# Antibody contacts on an alphaproteobacterial metal-binding protein

The surface covered by the antibody in this example is made of several loops bordered by helices and strands. It includes a glycine-rich turn and a mixture of polar, acidic and nonpolar side chains. The target is a metal-binding protein from Alphaproteobacteria, possibly a single domain of it, and the binder is an Fv with a heavy chain (HC) and a light chain (LC).

Target sequence: MKRNSVKKILRSLSVAALVSLPGLAHAAGPAIEILTTGGCSCCLAWARHLQEQGYATDVRQLPSEEFQRRKLQSGVKPDLASCHTGLIGGYVIEGHVPAREIARLLSERPDAVGLAVPDMPIGSPGMGEGSADAEPYDVLLLRKDGTTQVFARYR

Starting Fv: VH: EVQLQQSGPGLVKPSQTLSLTCAISGDSISSKHAIWNWIRQSPSRGLEWLGRTFRRRSWYNDYAVSVKSRITINPDTSKNQFSLQLNSVTPEDTAVYYCARVHSPGGIPAGGSGTDVWGQGTMVTVSS VL: QAVVTQPASVSGSPGQSITISCTGTSSFLFFMANYSWYQQHPGKAPKLIIYEDLQRHSGISYRFSGSKSGNTASLTISGLQAEDEANYYCSSDSTLLSFGGGTKVTVL

Modelled complex:
Amino acid sequence: MKRNSVKKILRSLSVAALVSLPGLAHAAGPAIEILTTGGCSCCLAWARHLQEQGYATDVRQLPSEEFQRRKLQSGVKPDLASCHTGLIGGYVIEGHVPAREIARLLSERPDAVGLAVPDMPIGSPGMGEGSADAEPYDVLLLRKDGTTQVFARYR
Amino acid sequence: EVQLQQSGPGLVKPSQTLSLTCAISGDSISSKHAIWNWIRQSPSRGLEWLGRTFRRRSWYNDYAVSVKSRITINPDTSKNQFSLQLNSVTPEDTAVYYCARVHSPGGIPAGGSGTDVWGQGTMVTVSS
Amino acid sequence: QAVVTQPASVSGSPGQSITISCTGTSSFLFFMANYSWYQQHPGKAPKLIIYEDLQRHSGISYRFSGSKSGNTASLTISGLQAEDEANYYCSSDSTLLSFGGGTKVTVL
């Protein structure tokens, strides 16, 4: 089941201010906003992977045109696109990026747009991780000038 | 305007391979804004999605679980076409077969934009 | 198996409005799914009328509108006309692509 926080598909109905307990600000893991469009079950699997690694996730379903616009505005070139776009710590996390690499990004804080795993490689998080049919893929660092650099290799 | 023209035999004997081709005009099989599908329709099962192929960084295929062991969908970039092969057919594979495009603005392979272009349909009968 | 369900038939008189439902299971995948609607006259390929739950495809009359609440999508045809008599299919992308069983619309 999804996180039992307020990040439900029925987002606009959300204002259950059950909260009045000052001590509820427990140290939640880093929060990541996940932009997607409808029909993306692998995005939800990726969100679950992040939740298992301590991230708070906020999945936001957008109409396709708005999602594409937001993706382009975030600096993701079409060649690098995947089915979802994460936003965390001022960085863009495009596609099925392993939580380990997000943690490394946030620790090292390079002067970059963020990370990308283009498309949906089999074996990446949310895409049958651990499968014997896993295909190799790279996690790419997206530079501000539009070029890329290998950040991590997965074989 | 995008048009899809189907071709292939309308009669196939049981245990043989059903083979159909869909020719694309007005768009490219390699377009990062399109997803190319095969769908069939029979009176008993209605509309049934069979699978898709599409180009992004590489070629990707997805197949319906019900036919995954028997189906292959191949693009042919030189002819701007894509094909359906369904092996080991039985009379239950008798249907009208359609190729169809899903419009995918921005190259996103989620299936949310609807199937906006359909081929004319090919009636395939599987019979002795 | 996770399938979308439509009523087998709906009827209405000319000038009235009718609504066709399309319900997925209560799983989260169906709440996140996009729904599309197709019209099919006999002997013809399906024709896209609504995509992304509520967006009319190019050239489709404003008499057709779509909506979604939870795991249920709806197609409404207002100002019903004789040429609206056809089969109507919904689709959901919750499991790549799934079609409903279709609804025959009869104009009385």

Residues are numbered sequentially along each chain, not by an antibody scheme. All structures, and all gains, losses and neutral effects, are computed rather than measured. Each variant is made from and compared with the parent sequence, the best design up to that point.

## CDR-H2 and the light-chain loops

The first variant, HC Y60F/LC D93P, has weaker predicted binding. It removes a hydroxyl from CDR-H2 and replaces a carboxylate in CDR-L3 with proline, which restricts the backbone. Neither the starting Fv nor the variant can be placed reliably on the target, so contacts cannot explain the loss. The pair is discarded.

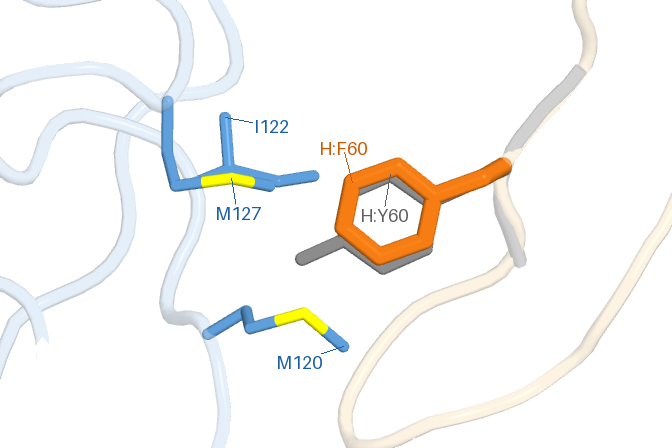
HC Y60F near target Met120, Ile122 and Met127, with the old binder overlaid on the new pose, the old side chain gray, the new one orange and target residues blue. The close-ups each come from a single predicted structure, whose polar contacts are dashed; a bond that most other predictions lack is treated as absent in the text.

LC N34G lowers predicted affinity. Glycine removes an amide from CDR-L1 and may loosen the loop, but without a dependable pose this is conjecture. Asn34 stays.

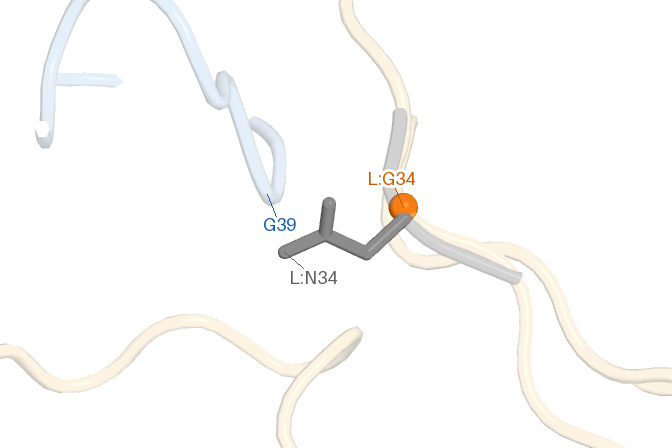
LC N34G near target Gly39, with the old binder overlaid on the new pose.

With LC E52S, predicted binding is about the same. A small hydroxyl-bearing side chain replaces a carboxylate in CDR-L2, and the binding geometry remains uncertain. The parent sequence is retained.

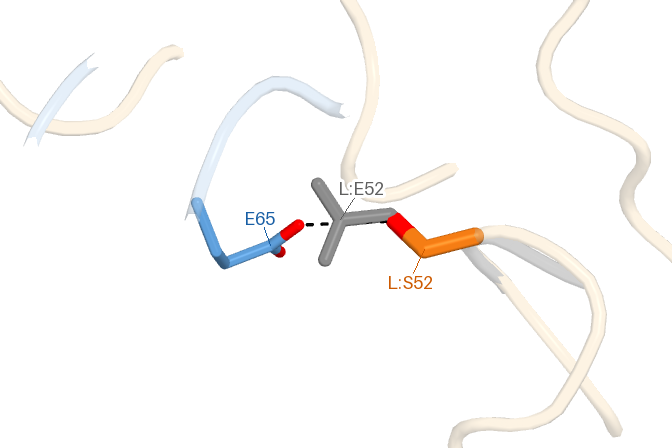
LC E52S near target Glu65, with the old binder overlaid on the new pose.

## The surface around target Asp119 and Glu135

HC K32R makes predicted binding stronger. The complex now has a well-defined model, in which this CDR-H1 arginine forms a salt bridge with target Asp119. Lysine carries the same charge, so the advantage may lie in arginine's longer reach and its flat guanidinium group, which pairs well with a carboxylate. This variant becomes the parent sequence.

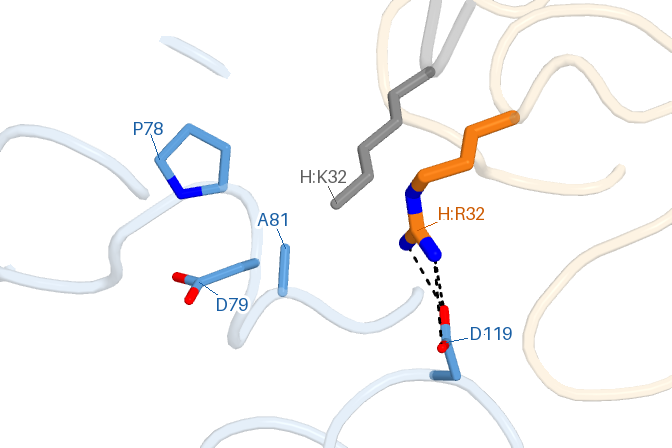
HC K32R with target Pro78, Asp79, Ala81 and Asp119.

For HC Y60R/LC F28Y/LC D93N, predicted affinity is higher. In the parent sequence, HC Tyr60 hydrogen-bonds to the backbone of target Met120 and rests against Ile122; arginine instead forms a salt bridge with target Glu135. LC Tyr28 only grazes target Leu44, against which phenylalanine packs. At LC position 93, packing against target Gly39 gives way to a hydrogen bond between the two backbones.

Other contacts shift too. HC Arg57 meets target Pro118, and LC Glu52 and Thr95 gain hydrogen bonds to target Ser64 and Ser41, respectively. The HC Arg32 salt bridge disappears, as do the contacts of HC Ser58 with target Glu135 and LC Met32 with target Gln61. No single substitution can be credited, and all three are carried forward.

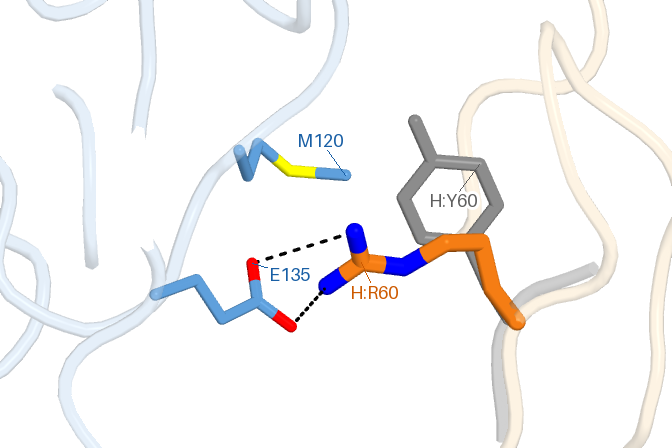
HC Y60R with target Met120 and Glu135, with the old binder overlaid on the new pose.

## The surface around target Gly39 and Ser64

HC P105I/G112K gives much weaker predicted binding. In the parent sequence, CDR-H3 Pro105 lies against target Ser64 and Gln68, and the backbone of HC Gly112 hydrogen-bonds to Ser64. The variant has no reliable pose. Losing proline's rigidity or adding a long, charged lysine could disturb the loop, but the two effects cannot be separated. Neither substitution is kept.

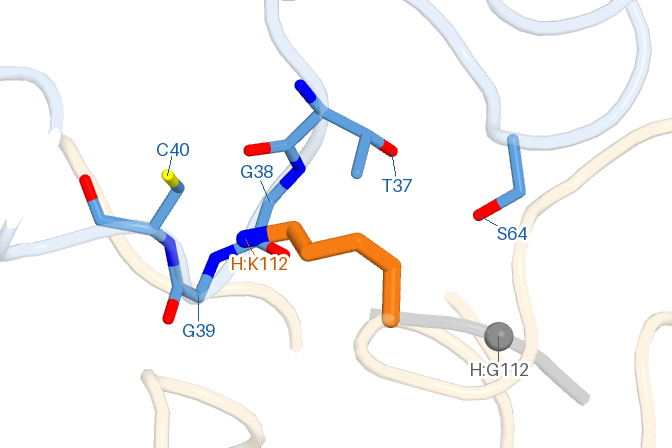
HC G112K, overlaid on the earlier design's pose, with target Thr37, Gly38, Gly39, Cys40 and Ser64.

LC N93H leaves predicted affinity essentially unchanged. Asparagine's backbone hydrogen bond with target Gly39 is replaced by glancing contact with Gly38 and Gly39, which suggests that this particular bond is dispensable. The parent sequence keeps Asn93.

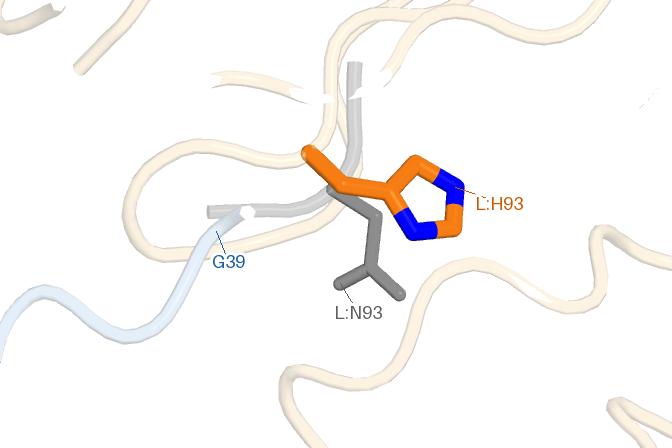
LC N93H beside target Gly39.

With LC E52V, predicted affinity is much lower. Glutamate sits against target Ser64 and hydrogen-bonds to both its backbone and its side chain. Valine's branched hydrocarbon can make neither bond, and the variant cannot be positioned with confidence. Since serine is tolerated here in the starting Fv, polarity may matter more than charge, although that comparison involves a different, poorly defined complex. Glu52 stays.

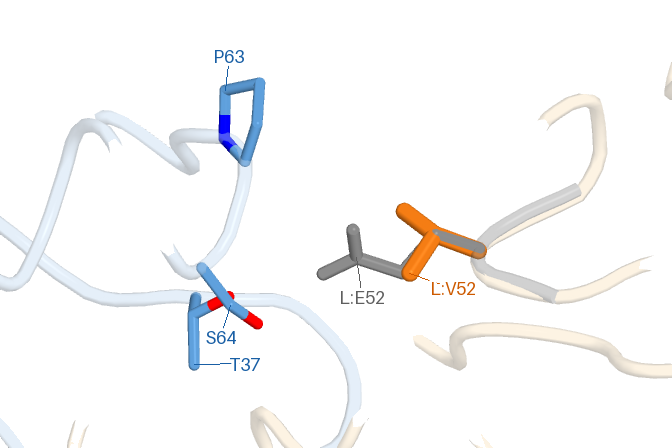
LC E52V, overlaid on the earlier design's pose, with target Thr37, Pro63 and Ser64.

## The CDR-H2 and CDR-L3 contacts

HC R56D makes predicted binding far weaker. The arginine lies against target Asp119, whereas the aspartate variant yields no trustworthy pose. Placing one carboxylate near another probably turns attraction into repulsion, and the substitution is dropped.

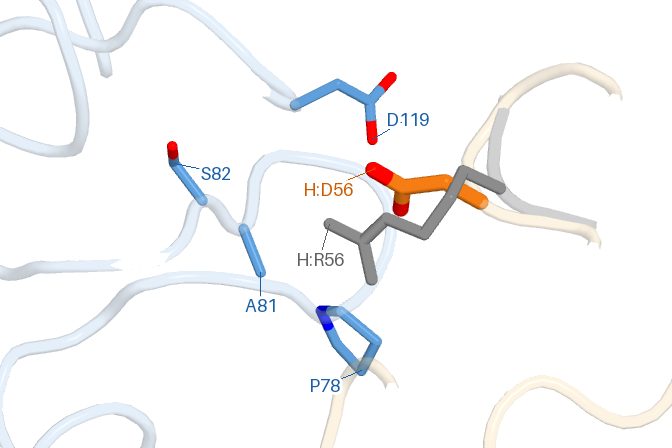
HC R56D, overlaid on the earlier design's pose, with target Pro78, Ala81, Ser82 and Asp119.

The variant HC S58R/LC S94F shows stronger predicted binding. HC Ser58 has no persistent partner, but arginine forms a salt bridge with target Glu135, and nearby HC Arg60 gains one with target Asp119. LC position 94 trades a backbone hydrogen bond with target Cys40 for packing against Gly39, Ser41 and Leu44. Better charge pairing, more buried nonpolar surface or both could account for the gain. Both substitutions enter the parent sequence.

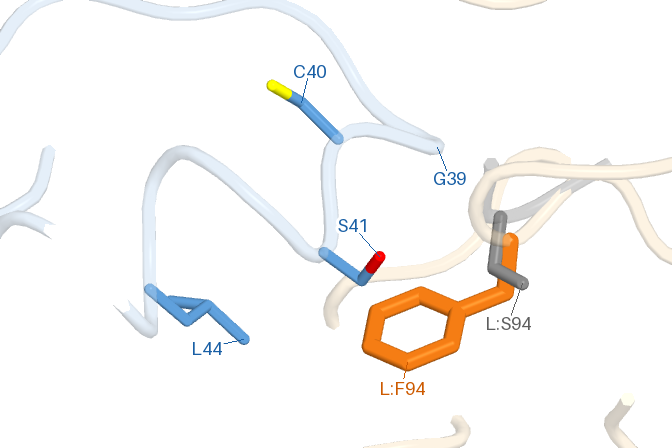
LC S94F with target Gly39, Cys40, Ser41 and Leu44.

## CDR-H3 and the neighboring light-chain loops

HC G107P results in lower predicted affinity. Glycine makes no lasting target contact, and proline merely brushes target Gln68, Pro78 and Ala81. Elsewhere, HC Ile108 exchanges target Phe67 for Ser82, and LC Met32 gains contact with target Cys40. HC Arg57 loses a salt bridge with target Asp79, and LC Phe94 no longer rests on target Gly39. Proline may impose a loop shape that unsettles other contacts, and Gly107 is retained.

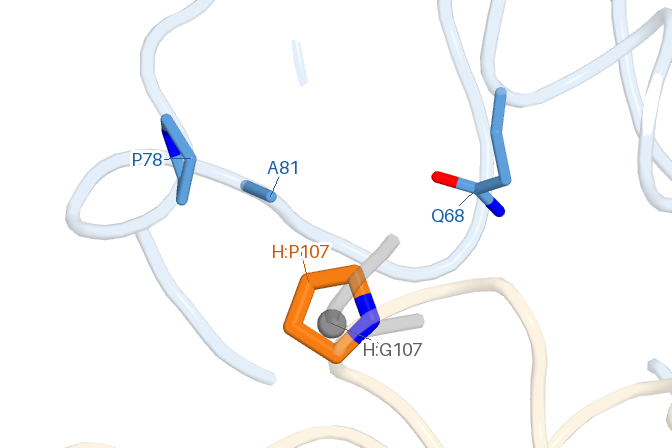
HC G107P with target Gln68, Pro78 and Ala81.

After LC T95G, predicted binding is stronger. Glycine preserves the backbone hydrogen bond with target Gly39 but gives up threonine's bonds to the backbone and side chain of target Ser41. These contacts do not explain the improvement, though extra backbone freedom may relieve strain in CDR-L3. The substitution is kept.

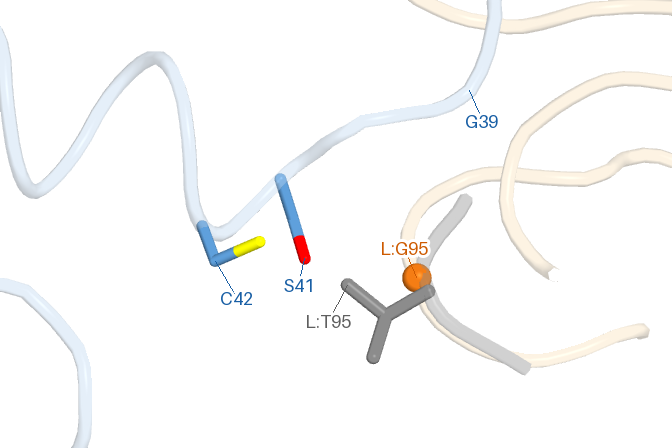
LC T95G with target Gly39, Ser41 and Cys42.

HC G112N raises predicted affinity. Asparagine has no stable target contact, and the backbone hydrogen bond to target Ser64 passes from HC position 112 to Gly111. HC Ile108 gains packing against target Met120 and loses it against Phe67, while HC Pro105 and Ala110 lose contact with target Gln68 and Gly39, respectively. The benefit therefore seems indirect, perhaps a resettling of CDR-H3. Glycine is evidently not required here, and Asn112 joins the parent sequence.

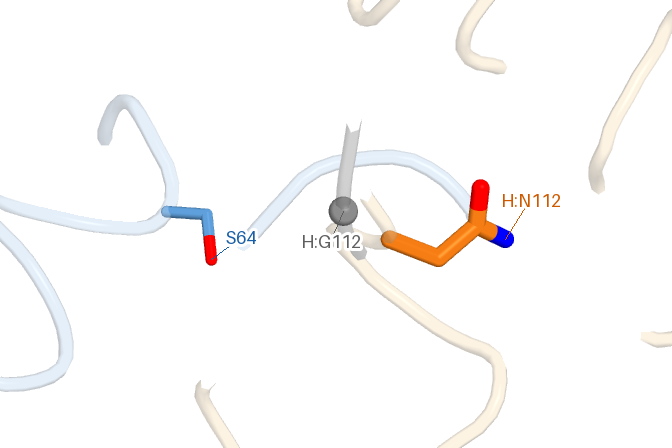
HC G112N near target Ser64.

With LC F30L/M32W, predicted binding is stronger. Neither residue at LC position 30 engages the target consistently. Tryptophan at position 32 keeps methionine's backbone hydrogen bond with target Gly39 and its packing against Leu44. It loses a backbone hydrogen bond to target Gln61 but now lies against both Gln61 and Val59. Wider coverage by the indole ring is a plausible cause, although M32W is not tested alone. Both substitutions are kept.

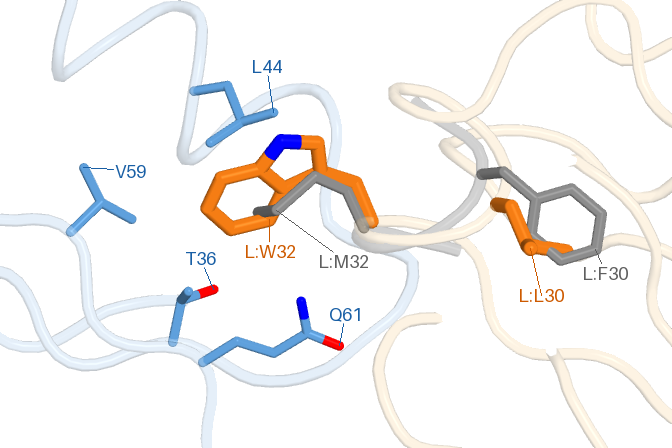
LC F30L/M32W with target Thr36, Leu44, Val59 and Gln61.

## The interface as a whole

The best design combines HC K32R/S58R/Y60R/G112N with LC F28Y/F30L/M32W/D93N/S94F/T95G. Its predicted binding is far stronger than that of the starting Fv, and its interface is modelled with confidence.

Final Fv: VH: EVQLQQSGPGLVKPSQTLSLTCAISGDSISSRHAIWNWIRQSPSRGLEWLGRTFRRRRWRNDYAVSVKSRITINPDTSKNQFSLQLNSVTPEDTAVYYCARVHSPGGIPAGNSGTDVWGQGTMVTVSS VL: QAVVTQPASVSGSPGQSITISCTGTSSYLLFWANYSWYQQHPGKAPKLIIYEDLQRHSGISYRFSGSKSGNTASLTISGLQAEDEANYYCSSNFGLLSFGGGTKVTVL

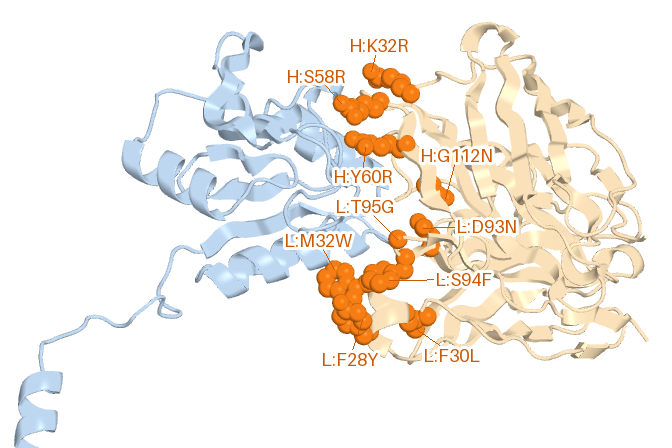
The final complex, with the target pale blue, the binder pale orange and side chains that differ from the start shown as orange spheres.

The predictions favor positive charge opposite the target's acidic residues. In CDR-H2, Arg56 pairs with target Asp119, Arg57 with Asp79, Arg58 with Glu135, and Arg60 with both Asp119 and Glu135. Arginine is also favored at HC position 32 early on, although its salt bridge does not persist.

Around target Leu44, the favored designs carry large aromatic side chains, LC Trp32 and Phe94, each introduced alongside another substitution. Target Gly38 and Gly39 are held by backbone hydrogen bonds from HC Gly111 and LC Trp32 and Gly95, with LC Asn34 packed against Gly38. Target Ser64 is best served by a polar partner such as LC Glu52, while nonpolar HC Ile108 covers target Cys83 and Met120. Glycine at LC position 95 and asparagine at HC position 112 are preferred, possibly for the loop shapes they allow.

The predictions argue against an acidic residue at HC position 56, valine at LC position 52, proline at HC position 107 and glycine at LC position 34. They also disfavor HC P105I/G112K and HC Y60F/LC D93P, each judged only as a pair.